The target is a PAS domain-containing protein from Thalassobaculum.

Target sequence: MSSNRPDMPTDPDAASGITVPLEALVGSDAPRAMHDFVKYWIDKRGEAWMPAFGDIDPVDIPWALSRIYVVDVLPDGDFVYRLAGEAVAERYDRTLKGTRISDLFSDRSADLILERWRRVASGPSAYYSYTQHASIRGPSVTARRVMLPLGGDGRTADHLLGFAMFDEDERSQDQFSNGLITKDVRWSDLRR

Starting binder: MSKEEIKELLEEIKKEAEKLAKKGKLSEETAVKVYNAVIIVADWIGDEDKLKKSYKKLLDYFI

Every structure and outcome here is a computer prediction, and none has been measured at the bench.

The variant Lys57→Leu with Leu58→Val, assessed against the target, shows a predicted loss in affinity. Both positions lie in the binder's third helix, where Lys57 rests against the target's Val59 and Leu58 against its Pro62. The variant cannot be placed reliably on the target, so its contacts are unknown. Valine is shorter than leucine and less suited to a helix, which may matter, but the two replacements cannot be judged separately.

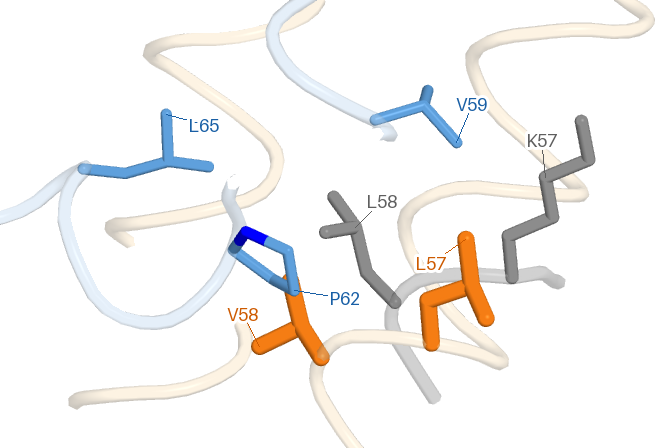
Lys57→Leu and Leu58→Val near the target's Val59, Pro62 and Leu65, with old side chains in gray, new ones in orange and target residues in blue. Each close-up shows one of several predicted models, with close polar atoms joined by dashes; the discussion ignores those that don't recur across predictions.

Should the binder carry Ser54→Glu and Lys57→Met, its affinity is expected to fall sharply. Ser54, also in the third helix, only grazes the target's Val59, the residue that Lys57 leans on. No dependable binding mode emerges. A larger, charged glutamate may sit poorly beside that nonpolar valine, though the loss of the lysine could also be responsible.

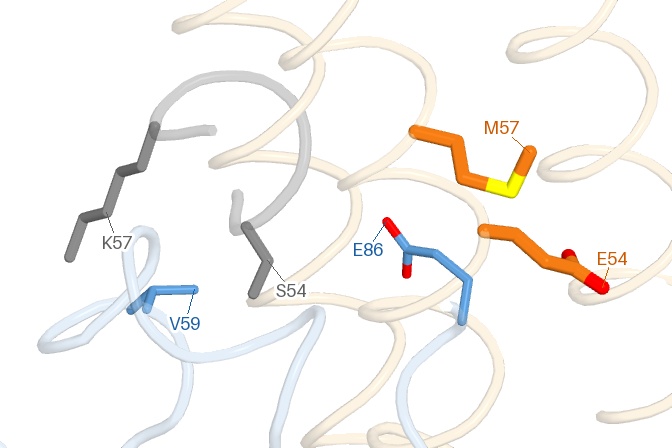
Ser54→Glu and Lys57→Met laid onto the earlier design's pose, with the target's Val59 and Glu86.

With Lys57→Asn and Tyr61→Arg, the binder's engagement with the target likely fades. In the starting design, Tyr61 of the third helix lies against the target's Pro62 and Trp63, both natural partners for an aromatic ring. Arginine gives up that ring, while asparagine lacks the long carbon chain that lysine offers the target's Val59. Either loss could explain why the variant's position is left uncertain.

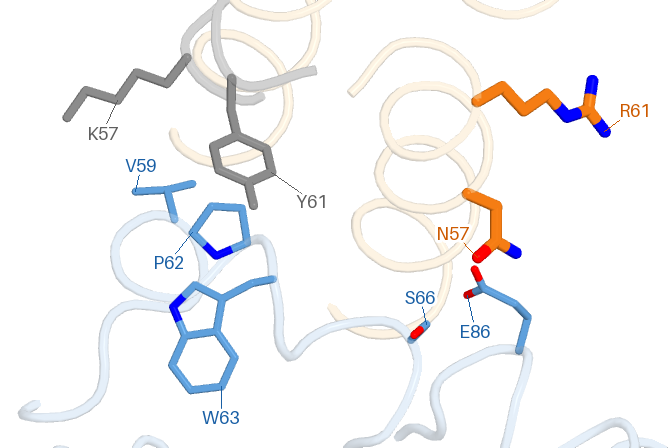
Lys57→Asn and Tyr61→Arg laid onto the earlier design's pose, near the target's Val59, Pro62 and Trp63.

Grafting Asn36→Val and Ile40→Pro onto the best design so far greatly loosens its predicted grip. These positions belong to the binder's second helix, with Asn36 touching the target's Glu86 and Ile40 covering its Leu83, Ala84 and Gly85. The variant finds no convincing fit. Proline cannot donate a backbone hydrogen bond and tends to kink a helix, making it a natural suspect, although valine also removes a polar neighbor from the glutamate.

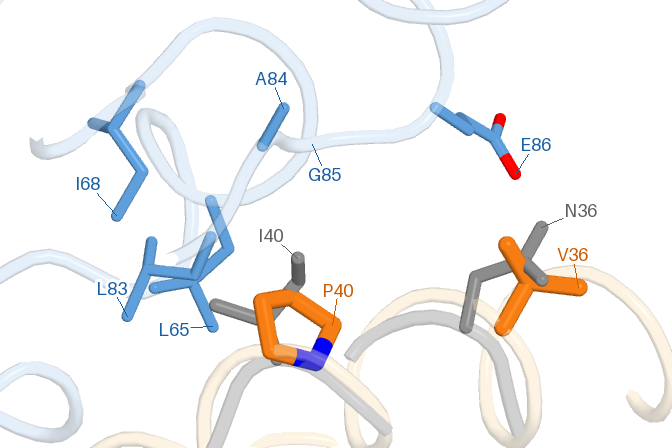
Asn36→Val and Ile40→Pro beside the target's Leu83, Ala84, Gly85 and Glu86.

The computed effect of Trp44→Tyr on target engagement is a large reduction. Trp44 projects from the second helix into a hydrophobic pocket lined by the target's Phe53, Ile56, Pro58, Ile68, Val70 and Leu83. Tyrosine is still aromatic, but it is smaller and ends in a polar hydroxyl. In this sequence context it may not be enough to hold the binder in place, although the prediction is too uncertain to show where the ring goes.

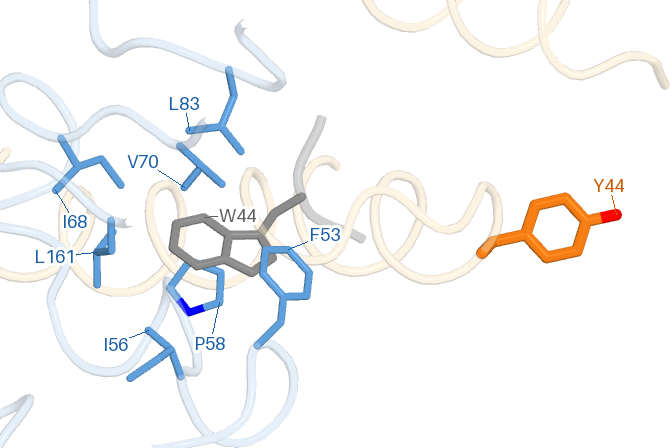
Trp44→Tyr laid onto the earlier design's pose, among the target's Phe53, Ile56, Pro58, Ile68, Val70 and Leu83.

The variant Ile40→Glu with Leu58→Met shows a large loss in predicted affinity, and its placement becomes unclear. Methionine is a fairly mild substitute for the leucine that meets the target's Pro62. Glutamate is more drastic, putting a negative charge where isoleucine covered the target's Leu83, Ala84 and Gly85, close to the acidic Glu86. That seems the likelier problem, though it is not tested alone.

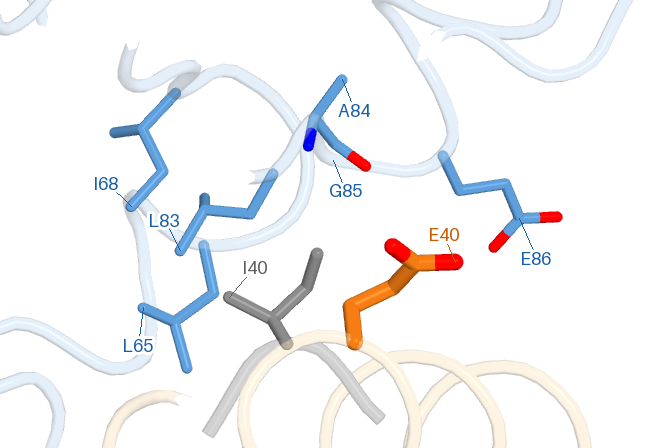
Ile40→Glu near the target's Leu65, Ile68, Leu83, Ala84, Gly85 and Glu86.

If the binder takes on Asp43→Glu and Trp44→Val, its affinity is predicted to drop. Asp43, in the second helix, touches the target's Leu83 and forms a salt bridge with its Lys97. Glutamate keeps the charge but carries it farther out, and valine is probably too short to fill the pocket that held Trp44. With no trustworthy arrangement to inspect, neither effect can be confirmed.

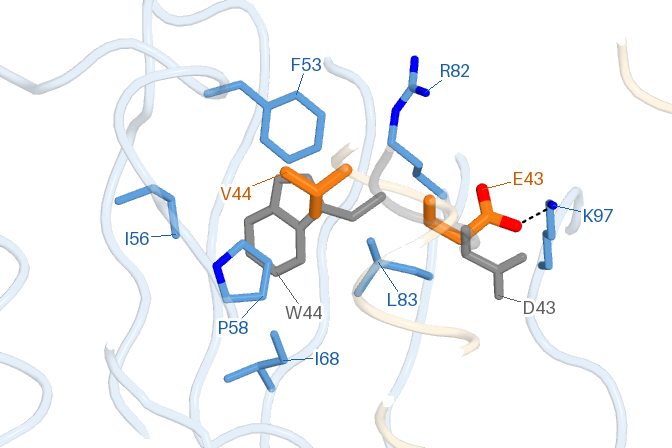
Asp43→Glu and Trp44→Val with the target's Phe53, Pro58, Leu83 and Lys97.

With Trp44→Leu and Ser54→Met, engagement likely weakens a great deal. Leucine is hydrophobic, like the target's pocket, but offers no flat ring to its walls. Methionine adds bulk where serine just brushed the target's Val59. The variant has no well-defined place on the target, and either replacement could be the cause.

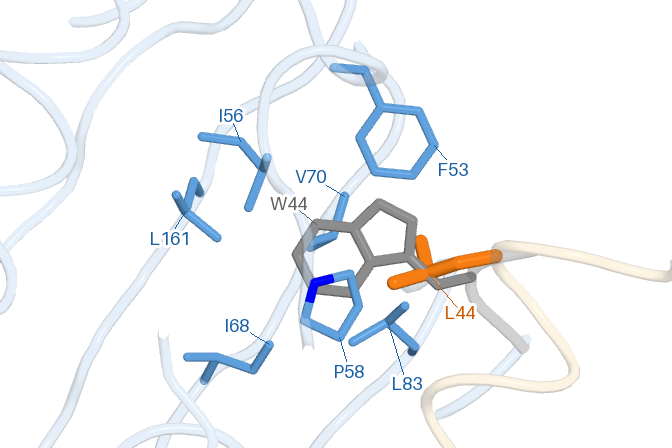
Trp44→Leu among the target's Phe53, Ile56, Pro58, Ile68, Val70 and Leu83.

Introducing Lys3→Arg leaves the binder's predicted grip about the same. This position is in the first helix, and neither side chain makes lasting contact with the target. Exchanging one positive residue for another outside the interface would be expected to matter little. The replacement is not kept, and the starting sequence remains the best design so far.

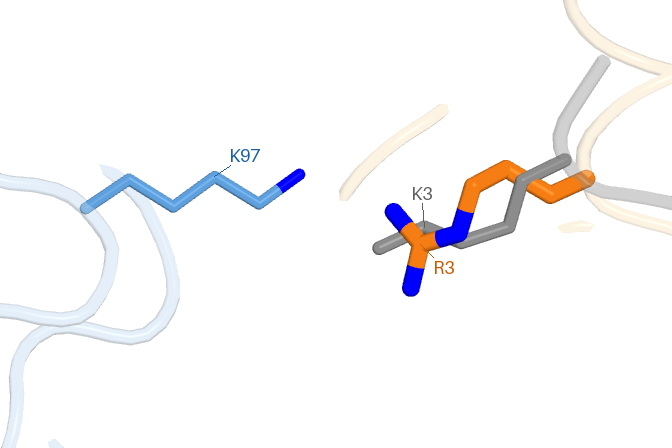
Lys3→Arg, shown with the target's Lys97.

The modelled effect of Ser54→Phe is reduced engagement. A small side chain that skims the target's Val59 becomes a large, rigid ring, and the binder no longer settles into a clear position. Because this replacement comes alone, it suggests that there is little room here, even for a hydrophobic group beside a hydrophobic partner. Crowding would also fit the results with glutamate and methionine.

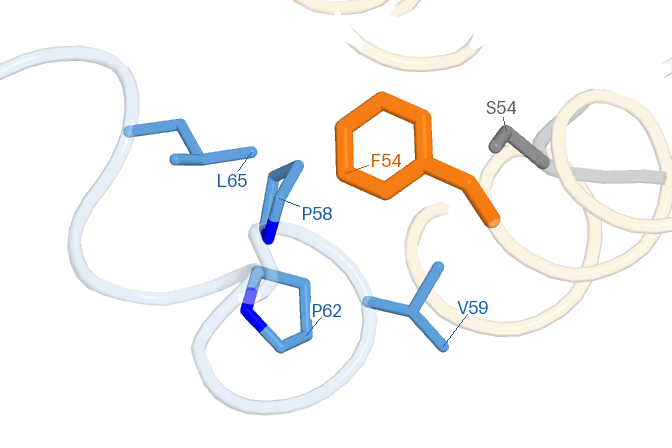
Ser54→Phe near the target's Pro58, Val59, Pro62 and Leu65.

The variant Trp44→Ile is computed to lose much of its affinity. Tryptophan reached across the target's pocket from Phe53 to Leu83, whereas isoleucine is short and branches close to the backbone. No reliable complex is predicted. Together with the valine and leucine variants, this suggests that hydrophobicity alone is insufficient at position 44, and that reach and shape also count.

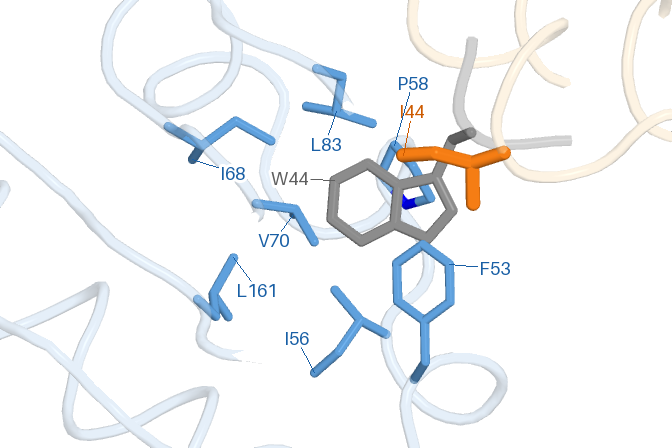
Trp44→Ile among the target's Phe53, Ile56, Pro58, Ile68, Val70 and Leu83.

Should the binder carry Tyr61→Gln, its predicted affinity falls. A flexible polar amide replaces the ring that lay against the target's Pro62 and Trp63, and the docking becomes doubtful. This time the position is changed on its own, supporting the inference that tyrosine's flat face helps seat the third helix.

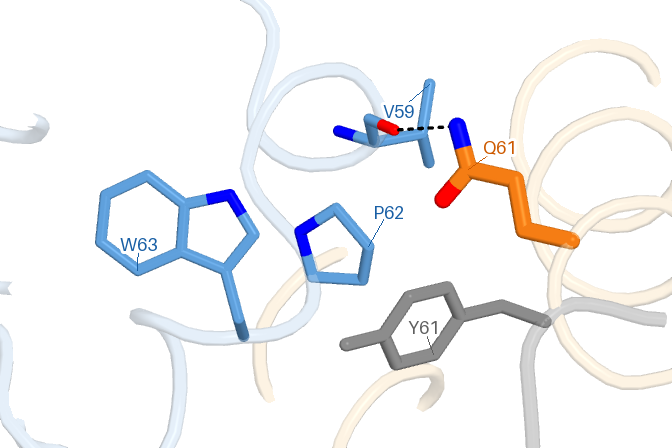
Tyr61→Gln beside the target's Val59, Pro62 and Trp63.

With Asp43→Ile and Trp44→Phe, engagement likely diminishes. Isoleucine cannot reproduce the salt bridge to the target's Lys97, and phenylalanine brings the pocket a smaller ring with no hydrogen-bonding group. The variant's placement is unresolved, so this pair cannot tell us how phenylalanine would fare with the aspartate still present.

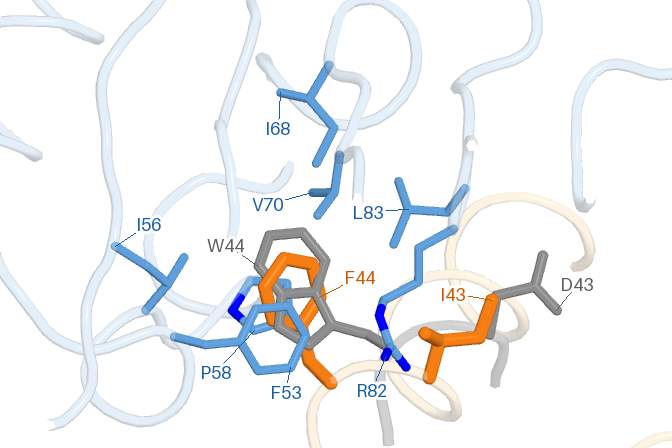
Asp43→Ile and Trp44→Phe with the target's Phe53, Pro58, Arg82 and Leu83.

Grafting Met1→Ser onto the best design so far greatly improves its predicted grip. Neither residue, in the loop at the binder's very start, keeps steady contact with the target, so contacts at this position do not explain the gain. Serine often caps the beginning of a helix and might steady the fold, but that is conjecture. This variant becomes the best design so far, and Ser1 is carried forward.

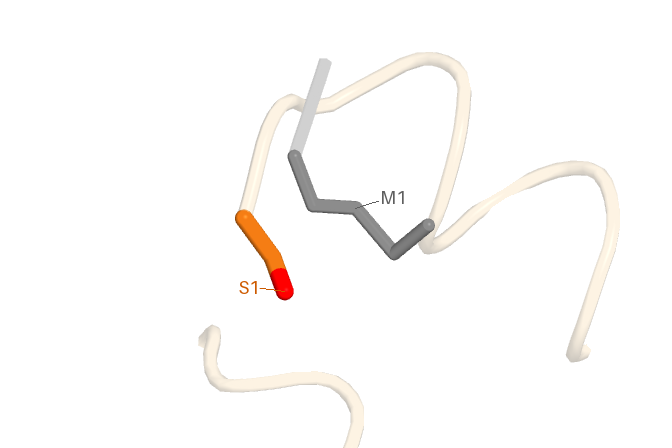
Met1→Ser, with no target residue close enough to be drawn.

The predicted effect of Val41→Asp with Tyr61→Trp is a steep decline in engagement. Val41, in the second helix, sits against the target's Pro58, a nonpolar neighbor with little to offer a charged aspartate. Tryptophan keeps an aromatic ring for the target's Pro62 and Trp63 but needs more space than tyrosine. The variant cannot be docked with any certainty, and a buried charge, the extra bulk or both could be responsible.

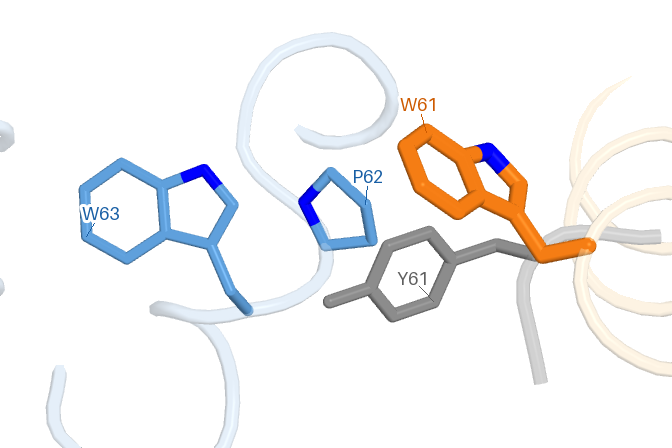
Tyr61→Trp laid onto the earlier design's pose, beside the target's Pro62 and Trp63.

The variant Asp43→Thr shows a loss in predicted affinity. In the best design so far, Asp43 touches the target's Leu83 and Lys97, forms the salt bridge with that lysine and makes a backbone hydrogen bond to the target's Arg82. Threonine retains only the Leu83 contact, and the binder's Ile40 also loses touch with the target's Ala84. The charge pair probably helps hold this stretch of helix against the target, which a neutral side chain does less well.

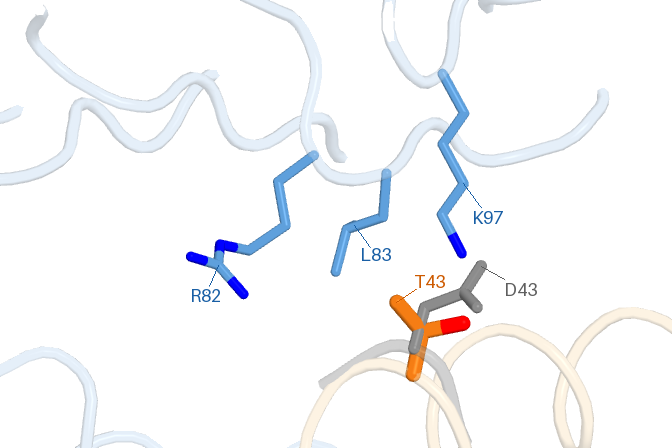
Asp43→Thr with the target's Arg82, Leu83 and Lys97.

Should the binder carry Trp44→Tyr and Ser54→Ala, its affinity is expected to rise. Tyr44 keeps tryptophan's contacts with the target's Phe53, Ile56, Pro58, Val70 and Leu83. It gives up the Ile68 contact and a backbone hydrogen bond to Arg82, but gains a hydrogen bond to the backbone of Phe53. Ala54, like serine, only grazes the target's Val59. Nearby, the binder's Ile40 loses the target's Ala84 while picking up Leu65 and Ile68, and the binder's Val41 now reaches the target's Val59. Both replacements are kept.

Tyrosine's hydroxyl appears to find a polar partner in an otherwise hydrophobic pocket, and alanine is small and favors a helix. Yet Trp44→Tyr alone fared far worse in the starting design. Its value therefore seems to depend on Ala54, Ser1 or both, and neither new replacement can take sole credit.

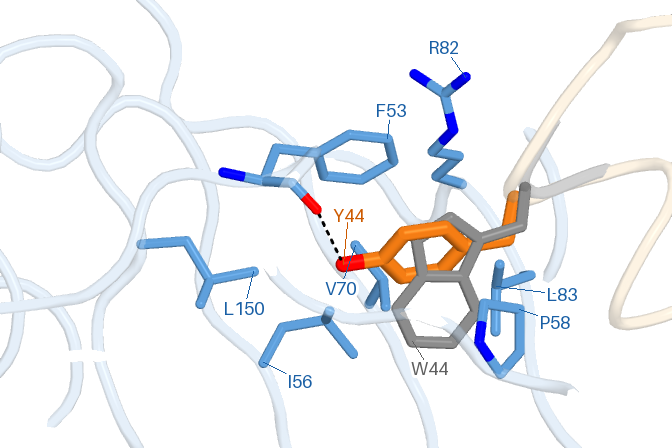
Trp44→Tyr among the target's Phe53, Ile56, Pro58, Val70, Arg82 and Leu83.

The best design overall combines Met1→Ser, Trp44→Tyr and Ser54→Ala. Its interface is modelled with confidence, and it is predicted to bind far better than the starting design.

Final binder: SSKEEIKELLEEIKKEAEKLAKKGKLSEETAVKVYNAVIIVADYIGDEDKLKKAYKKLLDYFI

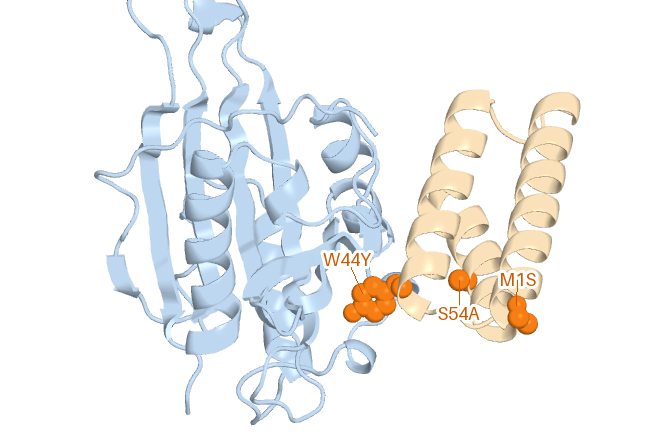
The whole final complex, with the target in pale blue, the binder in pale orange and the side chains that differ from the start as orange spheres.

Against this target, the predictions favor a binder whose second helix puts a large aromatic side chain at position 44, in the pocket around the target's Phe53, Pro58 and Leu83. Tryptophan serves there, as does tyrosine in the company of Ser1 and Ala54. Around it, the favored design has nonpolar Ile40 against the target's Leu65, Ile68, Leu83 and Gly85, and Val41 and Ile45 against its Pro58. At the edges, Asp43 supplies a negative charge for the target's Lys97, and Asn36 meets its Glu86.

On the binder's third helix, the predictions favor a small residue at 54 and tyrosine at 61 for the target's Pro62 and Trp63. Lys57 and Leu58 are retained against the target's Val59 and Pro62, though neither was changed alone. Away from the interface, serine is favored at position 1 for reasons that remain unclear. The predictions argue against aliphatic side chains at 44, bulk at 54, and loss of the charge at 43 or the ring at 61. More tentatively, since the evidence comes from paired replacements, they discourage proline at 40 and acidic residues at 40 or 41.